# Nanobody variants against the PKD domain of human polycystin-1

Target, the polycystin-1 PKD domain: LEVLRVEPAACIPTQPDARLTAYVTGNPAHYLFDWTFGDGSSNTTVRGCPTVTHNFTRSGTFPLALVLSSRVNRAHYFTSICVEPEVGNV

Starting nanobody (VHH): QWQLVESGGGLVQAGGSLRLSCTASGFTFSTFIMGWYRQTAGNEREWVAAILVNGAAYYADSVKGRFTISRDNAKNTVYLQMNSLKPEDTAVYYCAAARGFFSSRASRIYYWGQGTPVTVSS

Backbone model:
Amino acid sequence: LEVLRVEPAACIPTQPDARLTAYVTGNPAHYLFDWTFGDGSSNTTVRGCPTVTHNFTRSGTFPLALVLSSRVNRAHYFTSICVEPEVGNV
Amino acid sequence: QWQLVESGGGLVQAGGSLRLSCTASGFTFSTFIMGWYRQTAGNEREWVAAILVNGAAYYADSVKGRFTISRDNAKNTVYLQMNSLKPEDTAVYYCAAARGFFSSRASRIYYWGQGTPVTVSS
């Protein structure tokens, strides 16, 4: 059980419904995905789906954490996510 | 060549404290996520704590509230302050470095230290 990466790796704009995808070993349908976005928002738990949507309302670099749980194991993944103002919004 | 060197381990009574240090050389320390793992004989390495480039710290549930990870980029050093130590904290403690992300699974760590033993007696 392992998180290989989370995409996108590049900076994303402030926008509703930003999409993050975790790439994991094994079958994601069997896992619980606990997301912490580090922007002051509530944690999001998704069962069986490696994709989450989230509304980043301000720009910055936020500490992202993902805890992946199976019946017998848990994996933690930590990174920084870059959020920038959307081009053309100013 | 890169290097991670742990120090500060030893023998301590239960309830006591130790401060582990890990000094890096041969790479740009400030761009790496740093962490600590521990291992007892016959078991896989267990993640203990991680500190991101921006200073955000994360802890395994078994040490939360007792251990504090910190970093000093000027000294290329990451620290683990271990308070209220219990006999179950006895292990060899390893410094770990990752770039871009940090995984609690040992297979994704890019650099490891040699380990520093910690023994907590009852």

The site on the target comprised the loop residues L1 to V3 and the strand residues L4 to V6, P63, A65 and A75 to S80. Each chain is numbered sequentially, without an antibody numbering scheme, and all mutations were in the nanobody. The structures and effects on binding are a prediction model's plausible estimates, and none was measured.

## 1. Y58F

The first candidate removed the hydroxyl from Y58 in CDR2. The starting design had no reliable placement on the target, so the tyrosine had no assignable contacts.

The modelled interaction stayed just as poor, and the starting design remained the current lead. The mutant could not be placed reliably either.

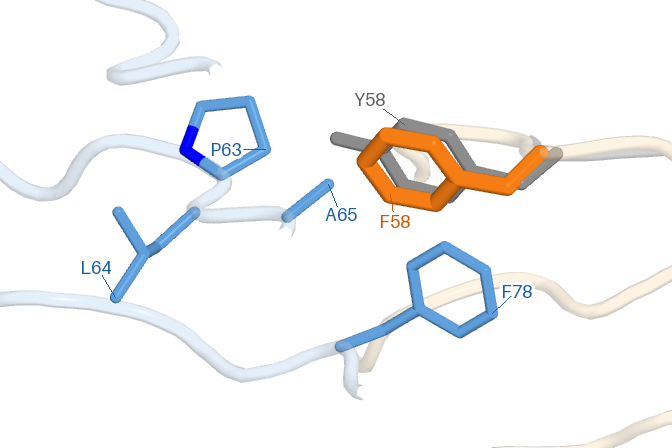
Y58F, with the old side chain in gray, the new one in orange, and target residues P63, L64, A65 and F78 in blue. Only one of the repeated predictions is pictured each time, with dashes for its possible hydrogen bonds; the text goes by what most predictions agree on, which may be fewer bonds.

## 2. S104T

S104T added a methyl group to a CDR3 serine whose partners on the target were likewise unknown.

The mutation was predicted to be slightly helpful, and this candidate became the current lead. Its position on the target was still uncertain, so no contact could explain the small gain.

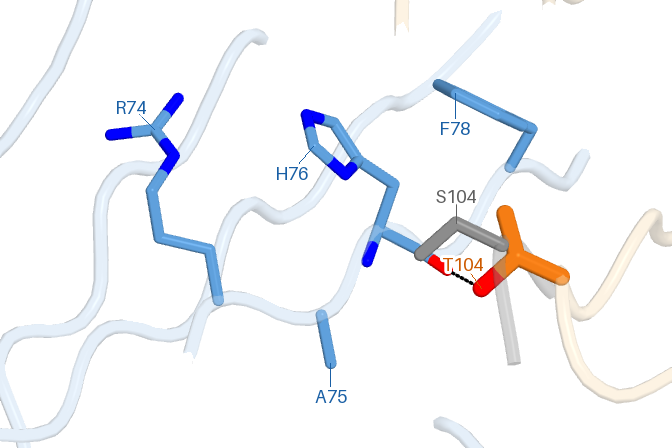
S104T with target residues R74, A75, H76 and F78.

## 3. V53P

In CDR2, V53, also without defined contacts, was exchanged for proline.

The modelled interaction got weaker, and V53 was kept. Again no dependable arrangement of the two proteins emerged. Proline restricts the backbone and lacks an amide hydrogen, which may have suited this loop poorly.

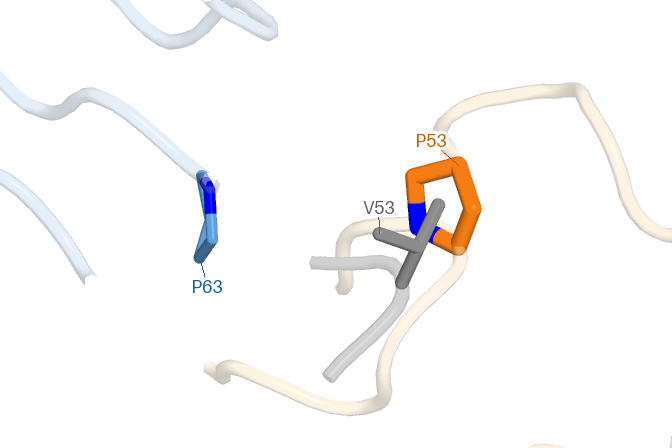
V53P with target residue P63.

## 4. Y58F+F101L

This candidate paired Y58F with a change from phenylalanine to the smaller leucine in CDR3. Neither old residue had an identifiable partner.

The modelled interface improved, and both mutations entered the current lead. The nanobody now took up a defined position, with F58 against target P63 and F78, and L101 against target Y77. Nonpolar side chains plausibly suited these proline and aromatic rings. Y58F alone had made no difference to the starting design, and F101L was never tried alone, so the gain could have come from the leucine or from the combination.

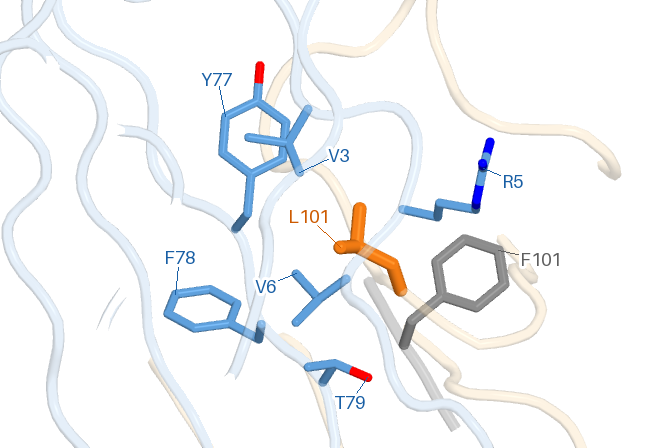
F101L with target residues V3, R5, V6, Y77, F78 and T79.

## 5. I33V+F58Y

I33V shortened a CDR1 residue that only grazed target F78. F58Y returned the hydroxyl to the ring lying against target P63 and F78.

Together they were predicted to be very harmful, and neither was kept. The nanobody lost its defined position. Burying a hydroxyl on a nonpolar patch may have been costly, although the shorter side chain at position 33 could also have contributed.

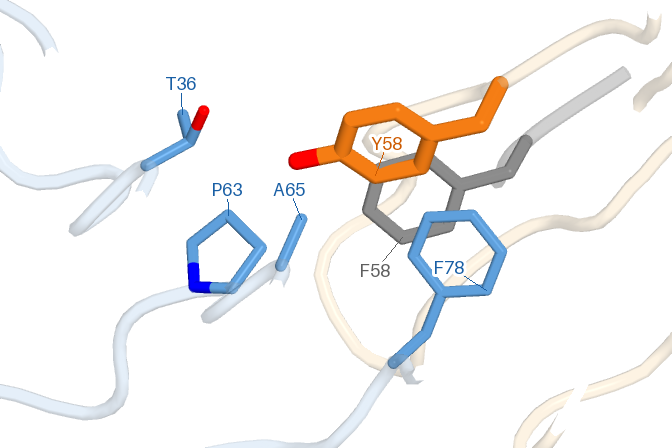
F58Y with target residues T36, P63, A65 and F78.

## 6. T104S+Y110K

Two CDR3 residues changed here. T104, which reverted to serine, had hydrogen-bonded to the backbone of target H76, partly through its own backbone, and rested against target H76 and F78. Y110 had no consistent contact with the target.

The modelled interaction got much stronger, making this the current lead. S104 kept the hydrogen bonds and packing with target H76 but no longer touched target F78, while K110 found no regular partner. Elsewhere, nanobody W47 met target H76 and nanobody A50 met target F78, and nanobody N54 stopped packing against target T61.

Losing the methyl group may have let the neighbouring surface settle closer. However, threonine had been slightly favored before the nanobody had a defined position, and an indirect effect of Y110K could not be excluded.

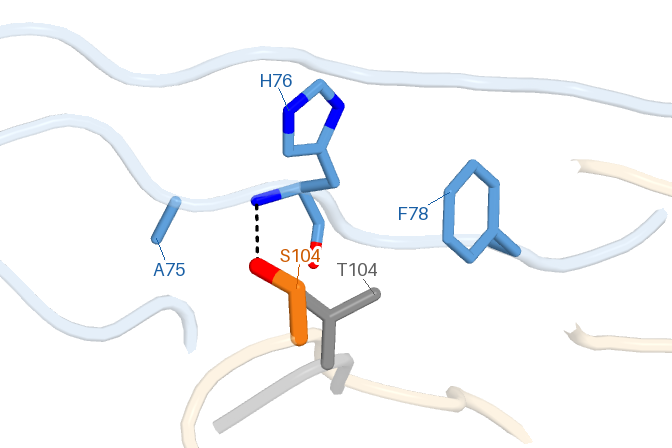
T104S with target residues A75, H76 and F78.

## 7. G100T

G100T put a branched side chain on a CDR3 glycine whose backbone hydrogen-bonded to target T79.

The change was predicted to be harmless but offered no advantage, so the current lead kept G100. T100 made the same backbone bond, which probably did not require glycine. Nanobody N54 lost its hydrogen bond to the backbone of target T61, and nanobody F102 lost its packing with target F78, at no evident net cost.

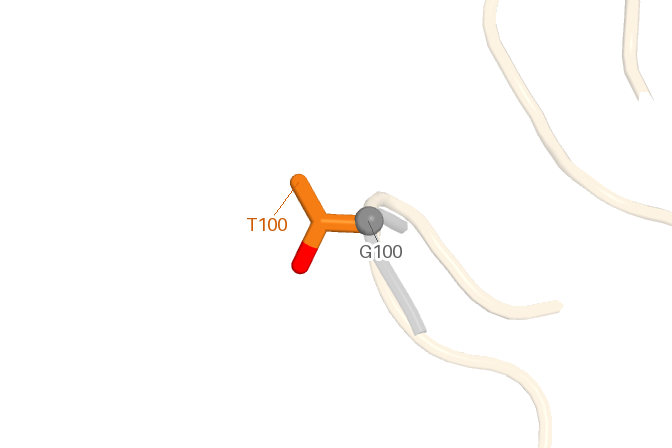
G100T, with no target residue near enough to be drawn.

## 8. R108E

R108 in CDR3 lay against target E2 and formed a salt bridge with it. This mutation reversed its charge.

The modelled interaction was essentially unchanged, and R108 stayed. E108 sat near the like charge of target E2, still touching it, but also packed against and hydrogen-bonded to target Y77. Nanobody L52 reached target S80, nanobody R105 hydrogen-bonded to the backbone of target L1, and nanobody W47 left target H76. The new contacts may have offset the repulsion, or the salt bridge may have been worth little.

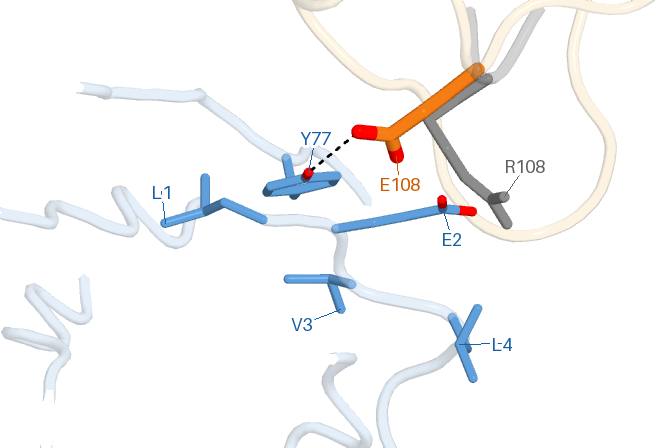
R108E with target residues L1, E2, V3, L4 and Y77.

## 9. L52S+R108Y

L52 in CDR2, which covered target P63, F78 and T79, became a small polar serine. R108, the salt-bridge partner of target E2, became tyrosine.

The modelled interface deteriorated sharply, and the pair was dropped. S52 merely brushed target P63. Y108 lay against target E2, V3 and Y77 and hydrogen-bonded to the V3 backbone. New contacts joined nanobody I33 to target T79 and nanobody R105 to target E2, and nanobody D61 formed a salt bridge with target R74. Meanwhile, nanobody F58 and L101 lost touch with target P63 and T79, respectively.

The loss of hydrophobic packing around position 52 seemed the likeliest cause, though the mutations were not separated.

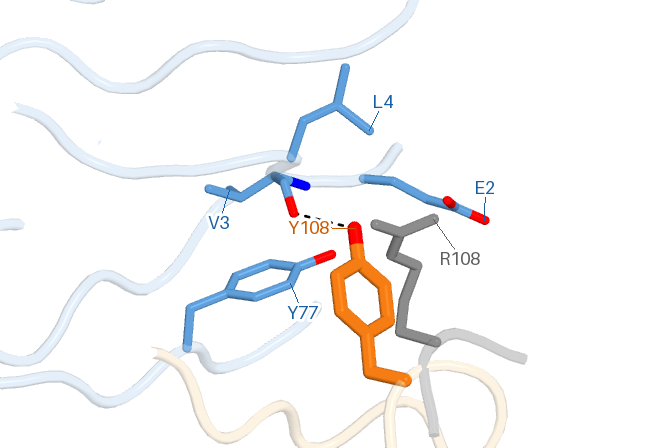
R108Y with target residues E2, V3, L4 and Y77.

## 10. L52Y

Here the leucine over target P63, F78 and T79 was replaced by a larger, aromatic tyrosine.

A much weaker modelled interaction resulted, and L52 was retained. The nanobody could no longer be placed with confidence. The rigid ring and its hydroxyl probably did not fit the space that leucine had filled.

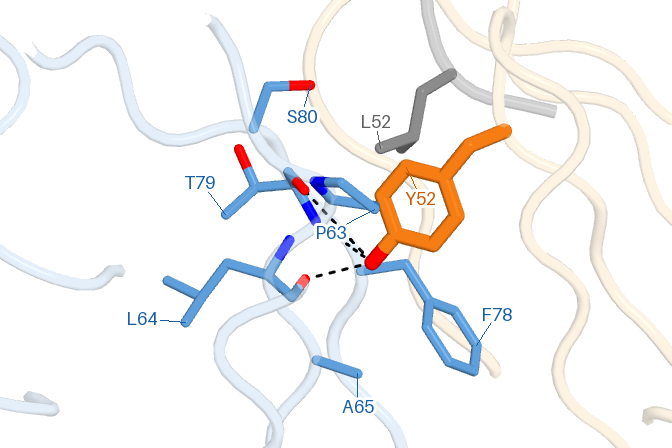
L52Y with target residues P63, L64, A65, F78, T79 and S80.

## 11. A50N+S104H

This candidate enlarged two small residues. A50 in CDR2 had touched target F78, and S104 had nestled against target H76 and hydrogen-bonded to its backbone.

The pair was predicted to be strongly harmful, leaving the current lead as it was. No reliable complex formed in the model. Either larger, polar side chain could have crowded the target strand carrying H76 and F78, but their shares of the loss were unknown.

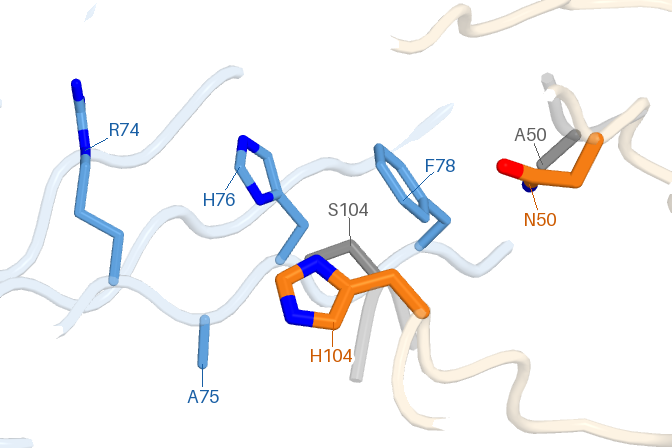
A50N+S104H with target residues R74, A75, H76 and F78.

## 12. N54S

N54 in CDR2, hydrogen-bonded to the backbone of target T61, was shortened to serine.

The modelled interface improved slightly, and N54S joined the current lead. S54 had no persistent contact with the target, so the contacts did not explain the gain. The lost hydrogen bond was apparently dispensable.

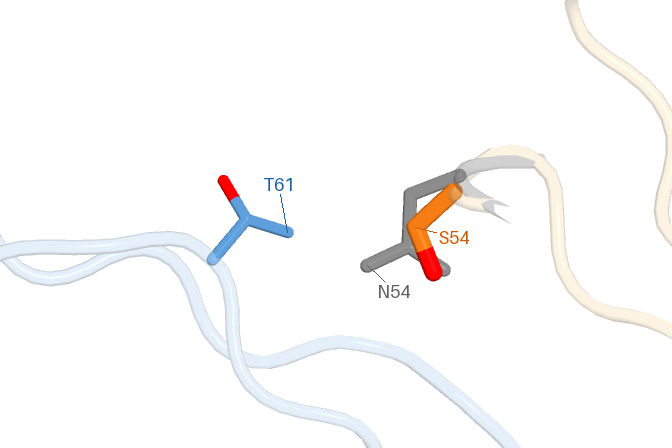
N54S with target residue T61.

## 13. L52M+R108I

L52M placed a longer, unbranched side chain where leucine met target P63, F78 and T79. R108I replaced the arginine paired with target E2 by a nonpolar residue.

This combination weakened the modelled interaction and was not carried forward. M52 touched the same residues as leucine, while I108 leaned on target Y77 instead of E2. Nanobody S103 gained a hydrogen bond to the backbone of target H76, but nanobody F58 and L101 parted from target P63 and T79, respectively, as in candidate 9. A subtly different fit at position 52, the loss of polar contacts at position 108, or both may have been responsible.

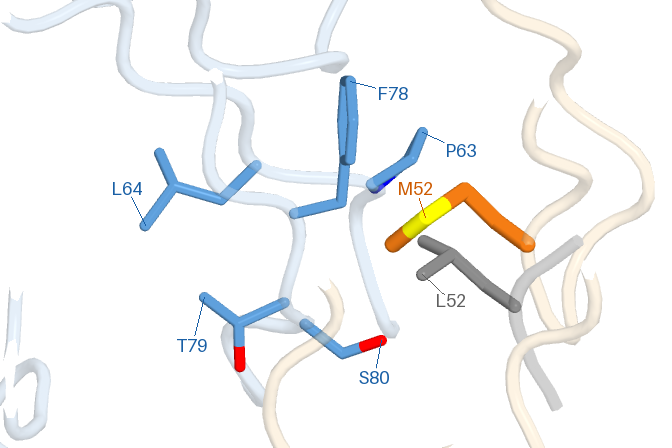
L52M with target residues P63, L64, F78, T79 and S80.

## 14. F32Y+R108A

F32Y added a hydroxyl to a CDR1 residue with no sustained target contact. R108A cut back the side chain that packed and paired with target E2.

The modelled interface deteriorated greatly, and both mutations were set aside. Neither Y32 nor A108 engaged the target consistently. Unlike glutamate, alanine offered nothing in place of the arginine's contacts, which may have mattered. Y32 could also have disturbed the nanobody's own loops.

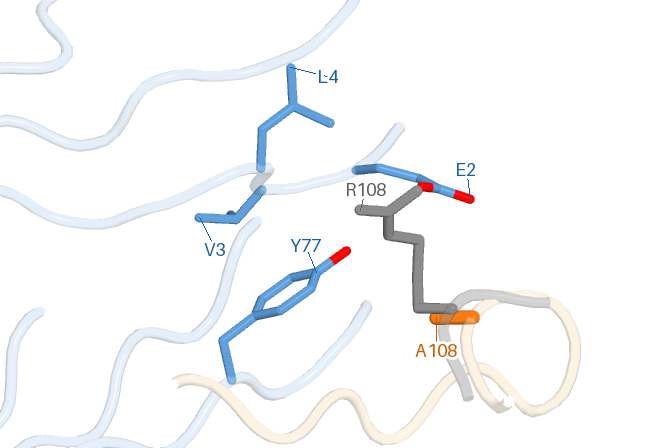
R108A with target residues E2, V3, L4 and Y77.

## The best design and what the target favors

Candidate 12 ranked highest in the series. It differed from the start by N54S+Y58F+F101L+Y110K, with position 104 back at serine. Its modelled interaction was far stronger than that of the start, although confidence in the predicted interface was only moderate.

Final nanobody: QWQLVESGGGLVQAGGSLRLSCTASGFTFSTFIMGWYRQTAGNEREWVAAILVSGAAFYADSVKGRFTISRDNAKNTVYLQMNSLKPEDTAVYYCAAARGLFSSRASRIKYWGQGTPVTVSS

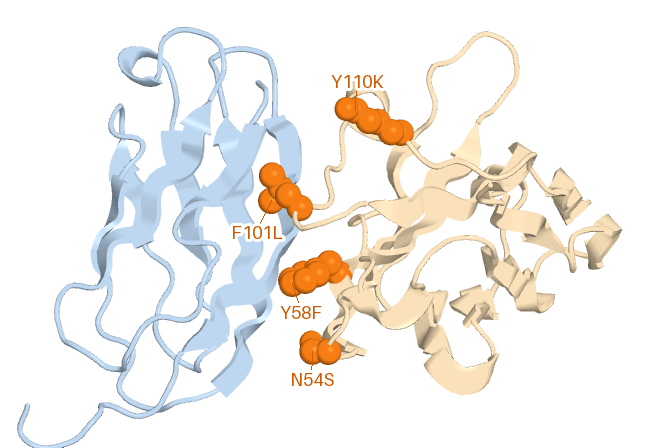
The whole final complex, with the target in pale blue, the nanobody in pale orange, and the side chains that differ from the start as orange spheres.

The predictions favor a binder that covers target P63 and F78 with closely fitting nonpolar side chains. Nanobody W47, A50, L52, A56 and F58 supplied that surface. Leucine is the best-supported choice at position 52, where tyrosine alone was predicted to be very harmful and serine and methionine appeared only in losing pairs. Alanine at 50 and phenylalanine at 58 are also favored, on evidence from paired mutations.

They also favor a CDR3 that runs along the target strand from H76 to T79, held by backbone hydrogen bonds from nanobody G100, F102 and S104. Beside these, nanobody L101 covered target V3, Y77 and T79, and nanobody S103 and R105 touched target Y77 and A75, respectively. Position 104 appears to suit a small side chain, and position 108 a long polar one of either charge that reaches target E2 or Y77.

The predictions argue against proline at nanobody position 53 and tyrosine at 52. With less certainty, because the mutations came in pairs, they also discourage bulk at 50 or 104, a hydroxyl at 58, and a very short side chain at 52 or 108.